Shaping a nanobody against a Novosphingobium phage tail protein

The target, a phage tail protein from Novosphingobium, or possibly one domain of it: MAFAGASGKAIYVSQNSPLPVTSNACPAIPLSGTTSANLIAGPYTPIIGRSAILTLSGDWSGMVQLSRSTDGGGTRQPITLGGAPWALFSTNCCESVWDESDAAARLYLEITLTSGTLTYRLSQ

The starting binder, a nanobody: QVQLVESGGGLVQAGGSLRLSCAASGFSISYYNSAWYRQAPGKEREWVAAISSLGRIKKYADSVKGRFTISRDNAKNTVYLQMNSLKPEDTAVYYCYVESEDNYWGQGTQVTVSA

Modelled complex:
């Protein structure tokens, strides 16, 4: 099976030559780690055009708030969705949390733990 | 000039449906989250539904879950609210909101649901 590429040339597909993917962006380097203490993890540089996925795991109590900066981390604002509070978690999850459209934006996880050990991963 | 224009409001009987549109001009909505708000007489404006800039993340107020659907068509620069199974309690002026640096609001469209 063959598809025309961006230059119009035919390409073929096999187990050793997979289908081409969009070159809009490389996979982002995940923001991940494990903590037993309060932490502001980041910056995470999101890929525009893909949803960011947050995975929280472990045995922990506390809160995790996704926040955003467009000034290099000088100020961070809690994420909102259409003006409503969003992306504040008190339990484990694996879900899409944000679609970013501003290349200057950086994302942070603001972690406040009352007990336990949290494992976190923000990825695209 | 930046403008958000809502349309599709009107009078409908309980159980009926309406589809609201919010057409943007003077800027692209494709970079911004958007939402619908409503304000009934004598009440504060309340959030109804929100949608992420790419349309993949949607959130609804409990009072409208399962009845309303927010959507967007970025190629047409438009946000929609499909309202099904309408109740008299849904009577309000509905406002389009685009969450940008300047936080744009439409002028609103009246929805009236008769018993």
């Amino acid at each position: 099976m063959a598809f025309a590429g961006a230059s119009g040339k035919a390409i073929y597909v096999s187990q050793n030559s997979p289908l081409p993917v969009t070159s809009n962006a490389c996979p982002a380097i995940p923001l991940s780690g494990t903590t037993s203490a309060n932490l502001i993890a980041g910056p995470y540089t999101p890929i525009i055009g893909r949803s960011a996925i947050l995975t929280l795991s472990g045995d922990w109590s506390g809160m995790v708030q996704l926040s955003r900066s467009t000034d290099g981390g000088g100020t961070r604002q809690p994420i909102t969705l259409g003006g409503a509070p969003w992306a504040l978690f008190s339990t484990n999850c694996c879900e899409s949390v944000w679609d970013e459209s501003d290349a200057a934006a950086r994302l942070y996880l603001e972690i406040t733990l009352t007990s336990g050990t949290l494992t976190y991963r923000l990825s695209q | 000039q930046v403008q958000l224009v809502e349309s599709g409001g009107g009078l409908v009987q309980a159980g009926g449906s309406l589809r609201l549109s919010c057409a943007a001009s003077g800027f692209s909505i494709s970079y911004y989250n958007s939402a619908w708000y409503r304000q009934a007489p004598g009440k504060e404006r309340e959030w109804v539904a929100a949608i992420s800039s790419l349309g993949r993340i949607k959130k609804y107020a409990d009072s409208v879950k399962g009845r309303f659907t927010i959507s967007r068509d970025n190629a047409k620069n438009t946000v929609y609210l499909q309202m099904n199974s309408l109740k008299p309690e849904d009577t309000a002026v509905y406002y389009c909101y685009v969450e940008s640096e300047d936080n744009y609001w439409g002028q609103g469209t009246q929805v009236t649901v008769s018993a």

The site on the target combines a loop from Thr80 to Trp86, a strand from Ser96 to Trp98 that continues into a loop through Ser101, and a loop from Gly49 to Ser51. Numbering is sequential along each chain, with no antibody scheme. Every structure and binding effect here is a model prediction, not an experimental finding. Each candidate mutates the best binder so far, called the reference, and is compared with it.

Problem. Binder Arg56, in CDR2, hydrogen-bonds to the backbone of target Gly49, and Tyr97, in CDR3, rests on target Gly82. What verdict would you give Arg56Gly + Tyr97Trp?

Solution. Unfavourable; predicted binding falls sharply. Trp97 reaches target Gly82 and Gly83, but binder Glu99 loses its bond to Gly83, and Gly56 only grazes the target. The lost hydrogen bonds may explain the fall.

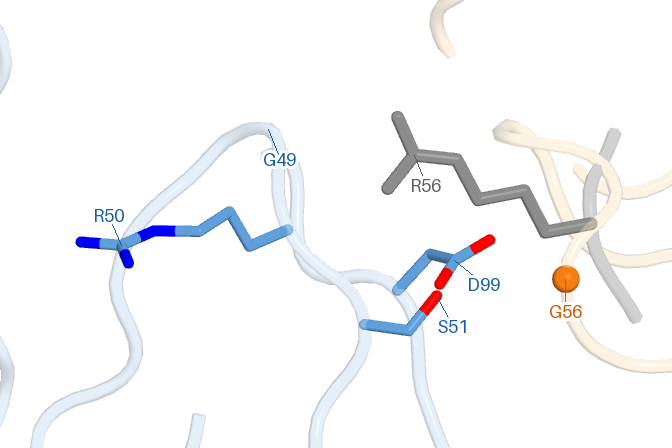
Arg56Gly near target Gly49, Ser51 and Asp99, with the old side chain gray, the new residue orange and target residues blue. Here and below, any dashes link polar atoms that lie close in one sampled model; some don't hold up in repeat predictions, and the text doesn't count them.

Problem. Does Tyr97Thr alone, replacing the ring over target Gly82, lose or gain affinity?

Solution. It loses much predicted affinity, and no reliable binding arrangement emerges. Glycine leaves its backbone exposed for a flat ring to cover, and threonine is probably too short to do so.

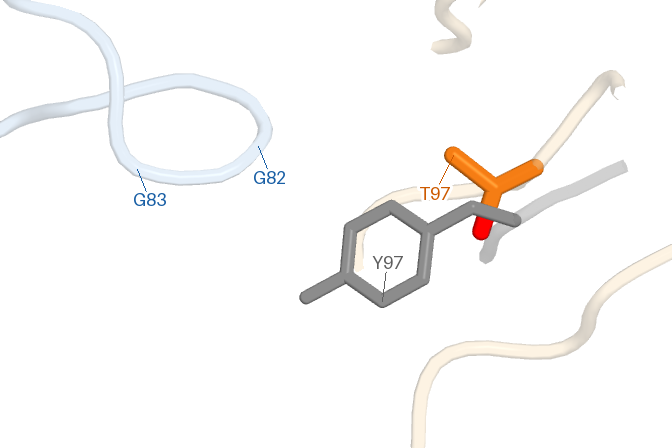
Tyr97Thr near target Gly82 and Gly83.

Problem. Does Tyr97Asn, putting an amide at that same contact, improve binding, or is it a liability?

Solution. It is a severe predicted liability, leaving the binder's placement uncertain. An amide is flat, but likely too small and polar to replace tyrosine.

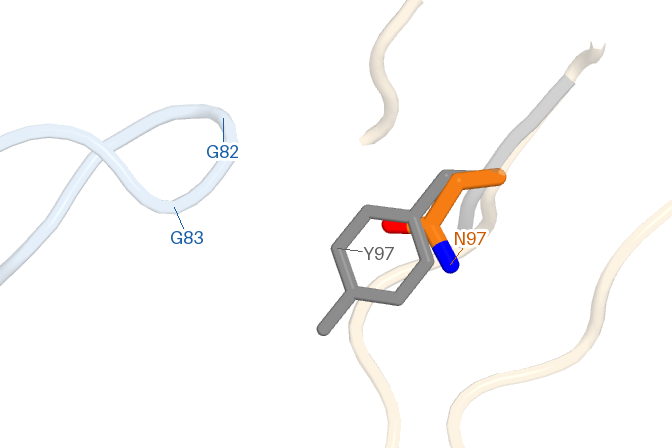
Tyr97Asn near target Gly82 and Gly83.

Problem. Tyr97His offers target Gly82 a different aromatic ring. Does it help or hurt?

Solution. It hurts badly in the prediction, again with no dependable pose. Aromaticity alone seems insufficient; tyrosine's size and shape may matter too.

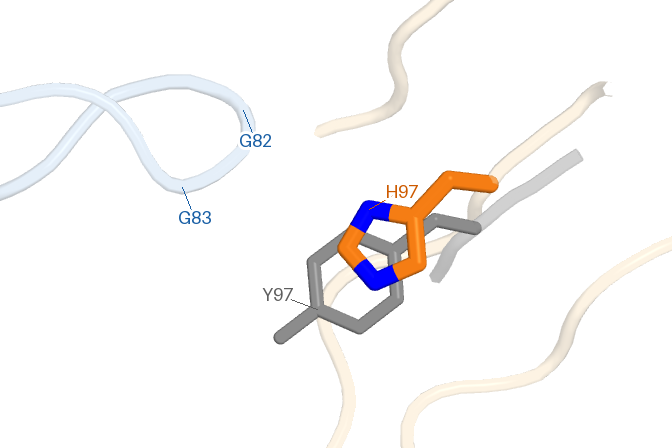
Tyr97His near target Gly82 and Gly83.

Problem. Binder Leu54 lies against target Gly49 and Asp99. Binder Glu99 hydrogen-bonds to target Thr80 and the backbone of Gly82 and Gly83. How would you judge Leu54Ile + Glu99Asn?

Solution. Unfavourable; computed binding drops steeply, and the docking is unresolved. Shorter, neutral asparagine probably cannot reproduce glutamate's bonds, though isoleucine's different branching could contribute.

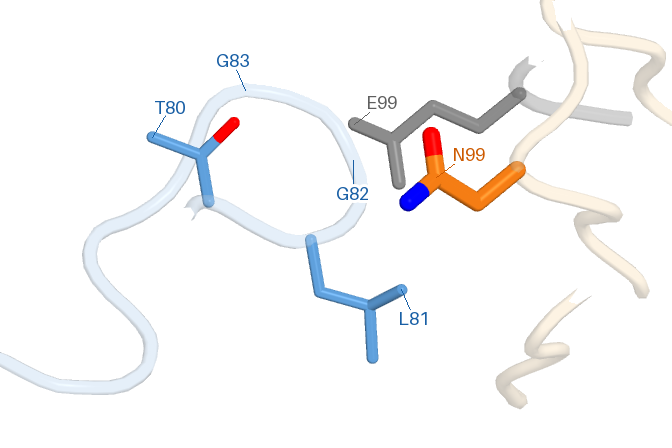
Glu99Asn near target Thr80, Leu81, Gly82 and Gly83.

Problem. Would Tyr97Lys, setting a charged chain over target Gly82, gain or lose affinity?

Solution. It loses heavily in the model, which cannot place the binder with confidence. Flexible lysine presumably lacks the broad face this contact needs.

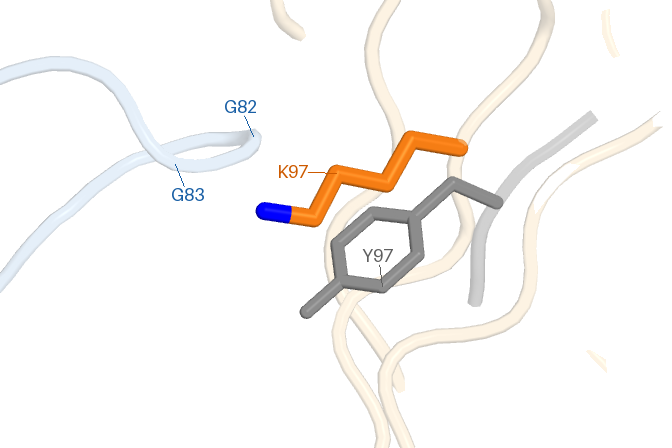
Tyr97Lys near target Gly82 and Gly83.

Problem. Binder Ser52 hydrogen-bonds to target Asp99, and Arg56 to target Gly49. Is Ser52Asn + Arg56His an improvement or a liability?

Solution. A predicted liability. Both new residues bond to target Asp99, Asn52 touches target Trp98, and binder Ser53 bonds to target Ser101. But binder Tyr31 loses its backbone bond to Ser101, Ile57 leaves target Val97, and the Gly49 bond goes. The gains apparently do not repay the losses.

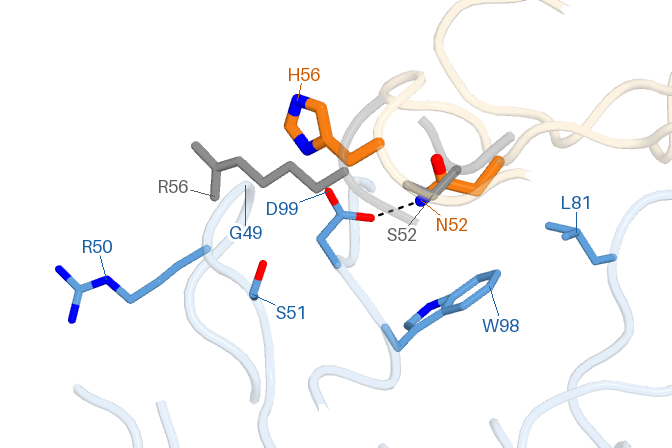
Ser52Asn + Arg56His near target Gly49, Trp98 and Asp99.

Problem. Binder Ala35, in CDR1, touches target Gly82, while Ile57 nestles against target Trp86, Ser96, Val97 and Trp98. Does Ala35Ser + Ile57Pro help or hurt?

Solution. It hurts predicted binding greatly, and no trustworthy complex results. Proline may bend CDR2 and give up hydrophobic packing, or serine may bury a hydroxyl; the pair cannot tell us which.

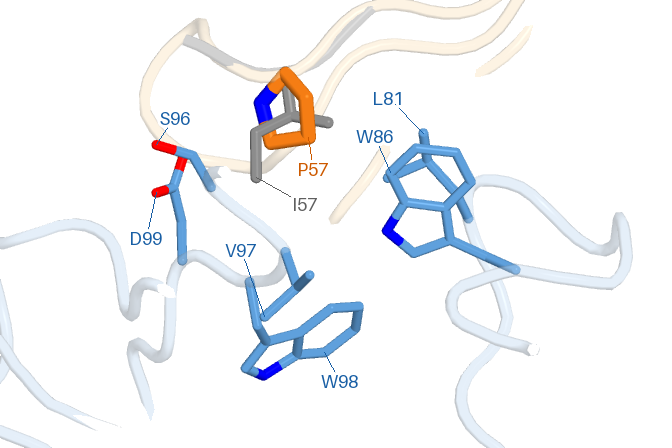
Ile57Pro, laid onto the reference pose, near target Trp86, Ser96, Val97 and Trp98.

Problem. Binder Ala50 touches target Leu81, and Glu99 grips target Thr80, Gly82 and Gly83. What is your verdict on Ala50Ser + Glu99Ser?

Solution. Unfavourable; expected binding plunges, and the pose is in doubt. Serine probably falls short of glutamate's partners, and a hydroxyl may suit greasy Leu81 poorly.

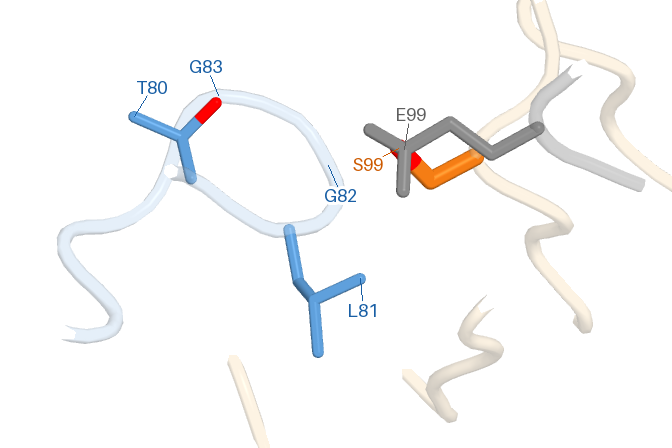
Glu99Ser near target Thr80, Leu81, Gly82 and Gly83.

Problem. Binder Tyr31 leans on target Ser101 and bonds to it through its own backbone; Leu54 covers target Gly49 and Asp99. Does Tyr31Asp + Leu54Val lose or gain affinity?

Solution. It loses a great deal of predicted affinity. Asp31 keeps the backbone bond but not the packing, and Val54 no longer reaches Gly49, although binder Arg56 gains a bond to target Ser51. Reduced packing is a plausible cause, as is a negative charge near the target's acidic Asp99 and Glu100.

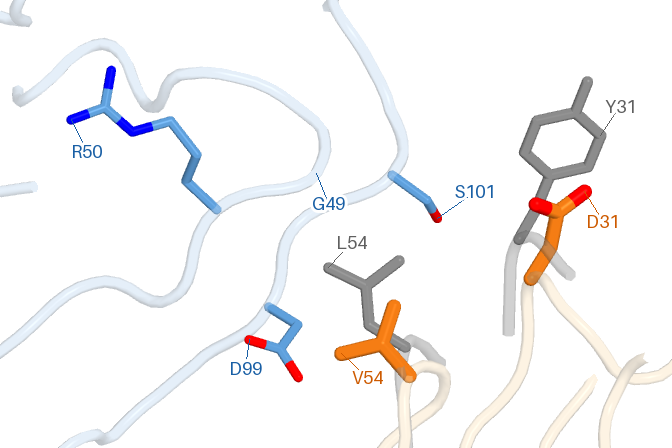
Tyr31Asp + Leu54Val near target Gly49, Asp99 and Ser101.

Problem. Binder Ser34 just brushes target Gly82, and Ile57 sits against target Trp86 and Ser96 to Trp98. Is Ser34Thr + Ile57Tyr an asset or a liability?

Solution. Neither; predicted binding is about level, so the reference stays. Thr34 remains peripheral. Tyr57 keeps the packing and bonds to target Ser51, Ser96, Asp99 and the Trp98 backbone. Binder Arg56 gains a salt bridge to Asp99 and Lys59 a backbone bond to target Pro85, but Ser52 lets go of Asp99. That loss, and the cost of stripping water from polar groups, may cancel the gains.

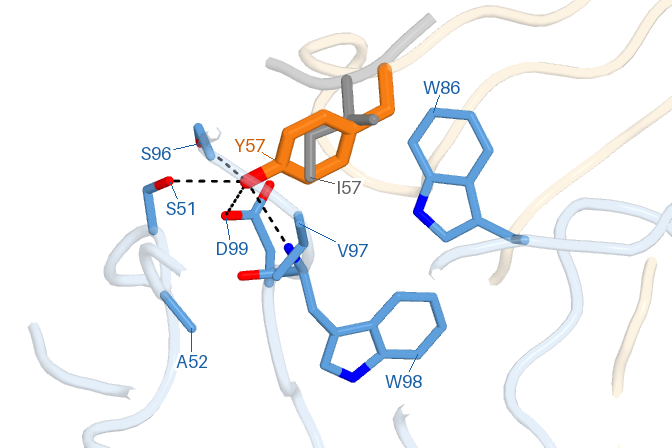
Ile57Tyr near target Ser51, Trp86 and Ser96 to Asp99.

Problem. Binder Ser30 skims target Ser101, and Ser53 skims target Asp99 and Ser101. Does Ser30Asn + Ser53Gly help or hurt?

Solution. It hurts, by the model's estimate. Neither new residue holds a lasting contact, and binder Tyr31 loses its bond to Ser101. Glycine may loosen this edge of the interface.

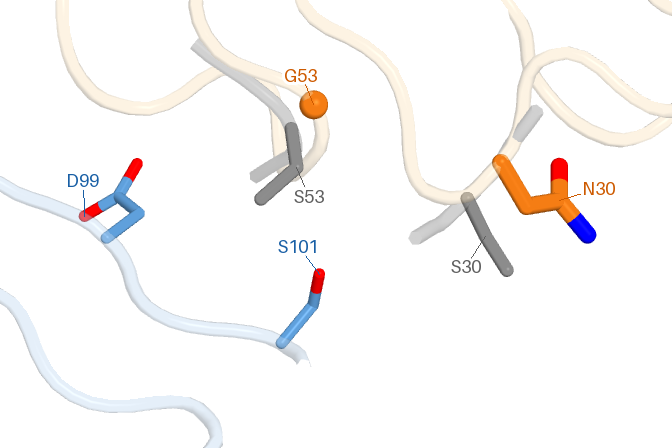
Ser30Asn + Ser53Gly near target Asp99 and Ser101.

Problem. Binder Arg56 bonds to target Gly49, and Lys59 lies along target Trp86. How would you rate Arg56Gly + Lys59Val?

Solution. Unfavourable; modelled binding goes down. The Gly56 backbone bonds to target Asp99, and Val59 touches target Leu81 and Trp86. Removing positive charges near an acidic loop may cost more than these contacts return.

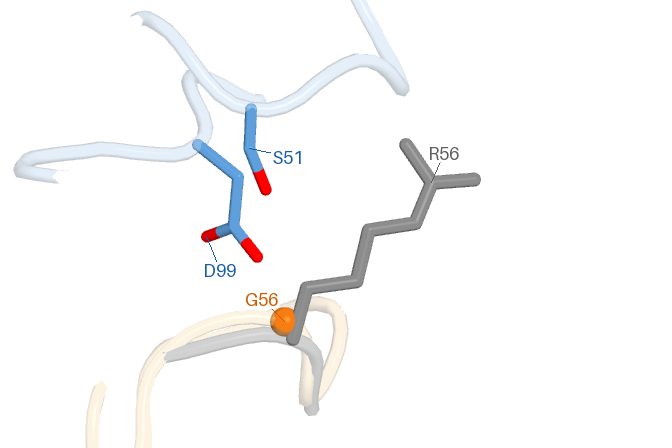
Arg56Gly near target Ser51 and Asp99, with the old binder laid onto the new pose.

Problem. Binder Ser34 is at the fringe of target Gly82, and Ser53 at the fringe of target Asp99 and Ser101. Does Ser34Ala + Ser53Thr gain or lose affinity?

Solution. It gains predicted affinity and becomes the reference, so both mutations carry forward. Both residues still make only glancing contact, which leaves the gain unexplained, and neither can be credited separately.

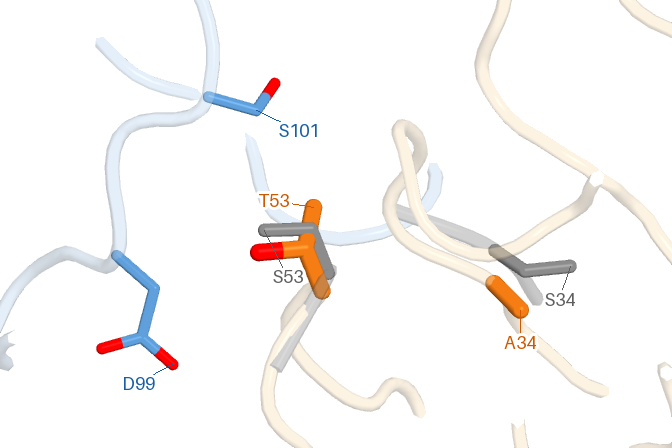
Ser34Ala + Ser53Thr, shown with target Asp99 and Ser101.

Problem. Binder Tyr31 retains its backbone bond to target Ser101, and Leu54 now meets target Gly49, Arg50 and Asp99. Does Tyr31Asp + Leu54His improve binding, or is it a liability?

Solution. It is a major predicted liability. Asp31 keeps the bond, but His54 scarcely reaches Gly49 and Asp99, and binder Ile57 loses a contact with Asp99. Leucine's fit may be hard to replace, though Tyr31Asp, shared with the Leu54Val candidate, could account for both drops.

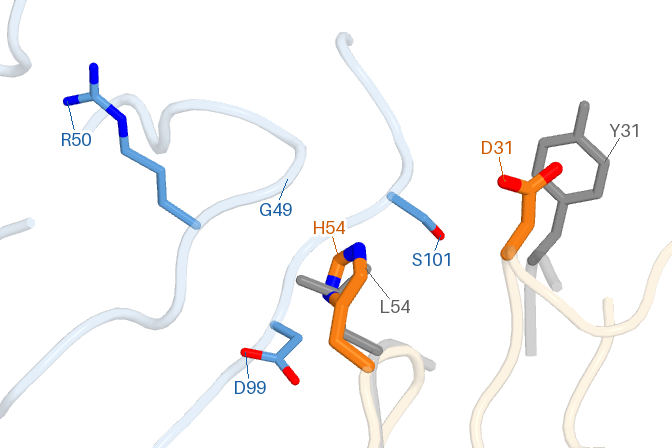
Tyr31Asp + Leu54His near target Gly49, Arg50, Asp99 and Ser101.

Problem. Binder Ile29 has no persistent target contact, and Thr53 lightly touches target Asp99 and Ser101. Does Ile29Leu + Thr53Asn help or hurt?

Solution. It hurts severely in the prediction. The contacts are essentially unchanged and offer no explanation. Perhaps position 29 shapes CDR1, or position 53 prefers a less polar side chain.

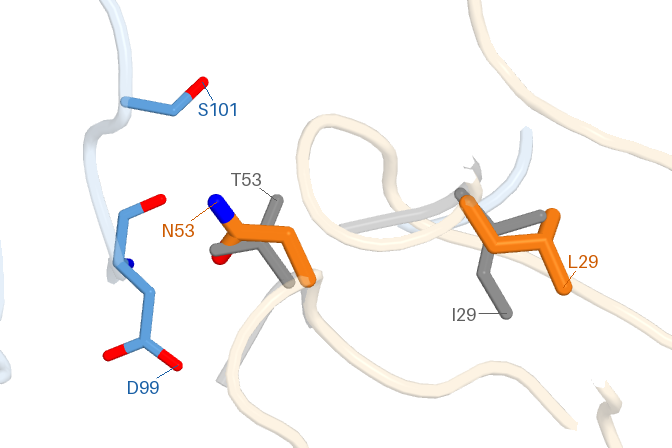
Ile29Leu + Thr53Asn, shown with target Asp99 and Ser101.

Problem. Binder Ala50 presses its methyl against target Leu81. What verdict would you give Ala50Trp?

Solution. Unfavourable; predicted binding falls a long way, with no convincing pose. There is probably no room for an indole so close to the target.

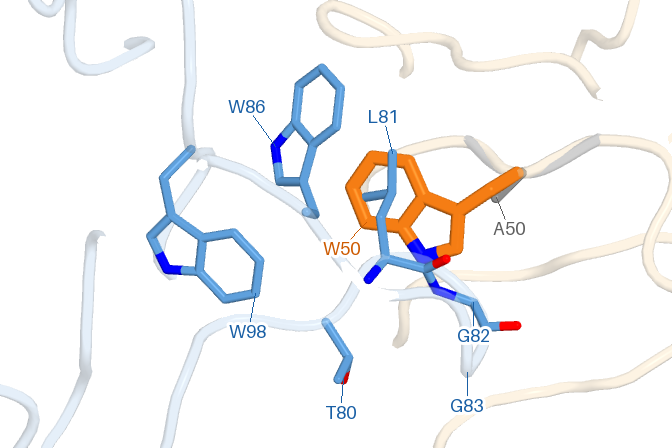
Ala50Trp, laid onto the reference pose, near target Leu81, Trp86 and Trp98.

Problem. Binder Thr53 makes only slight contact with target Asp99 and Ser101. Does Thr53Leu lose or gain affinity?

Solution. It gains predicted affinity and becomes the reference. Leu53 lies across target Asp99, Glu100 and Ser101. Binder Tyr31 packs against Ser101 again and the Leu54 backbone bonds to Asp99, while Ile57 loses its Asp99 contact. Even polar residues offer carbon surfaces, and leucine likely has the reach to cover them.

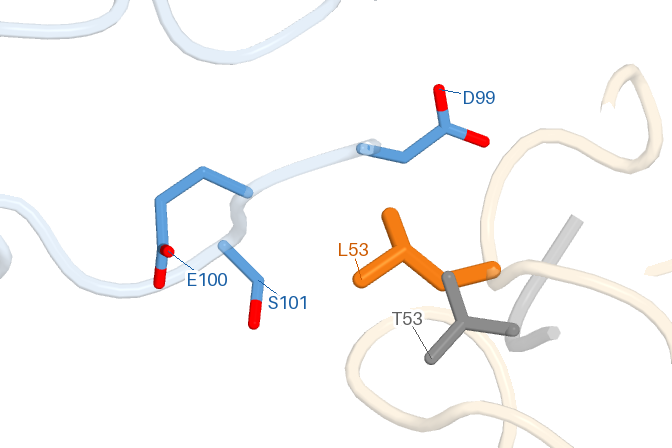
Thr53Leu near target Asp99, Glu100 and Ser101.

The best design overall carries Ser34Ala + Ser53Leu relative to the start. It is predicted to bind far better, with a confidently modelled interface: QVQLVESGGGLVQAGGSLRLSCAASGFSISYYNAAWYRQAPGKEREWVAAISLLGRIKKYADSVKGRFTISRDNAKNTVYLQMNSLKPEDTAVYYCYVESEDNYWGQGTQVTVSA

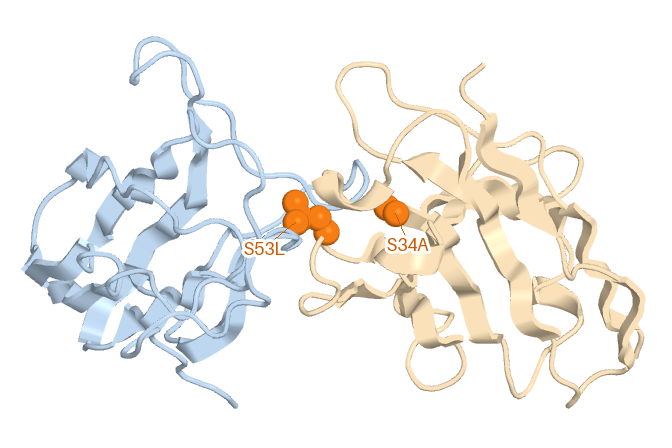
The final complex, with the target pale blue, the binder pale orange and side chains that differ from the start as orange spheres.

What does this target want? Against its Thr80 to Trp86 loop, the predictions favour binder Tyr97 covering the exposed backbone and Glu99 making hydrogen bonds, with small alanines at 35 and 50. Binder Asn33, Tyr37, Trp47 and Lys59 complete that face. Against the target's Ser96 to Trp98 strand, they favour a substantial hydrophobic side chain at binder position 57: isoleucine, with tyrosine apparently tolerated. Around target Asp99 to Ser101, they favour binder leucines at 53 and 54, supported by hydrogen bonds from Ser52 and the Tyr31 backbone.

The predictions argue against replacing binder Tyr97 or putting tryptophan at 50. Less certainly, since these mutations come only in pairs, they discourage shortening Glu99, replacing Leu54 or Arg56, and placing aspartate at 31 or proline at 57. Extra hydrogen bonds do not by themselves raise predicted affinity here; the clearest gain comes from nonpolar packing at the edge of the interface.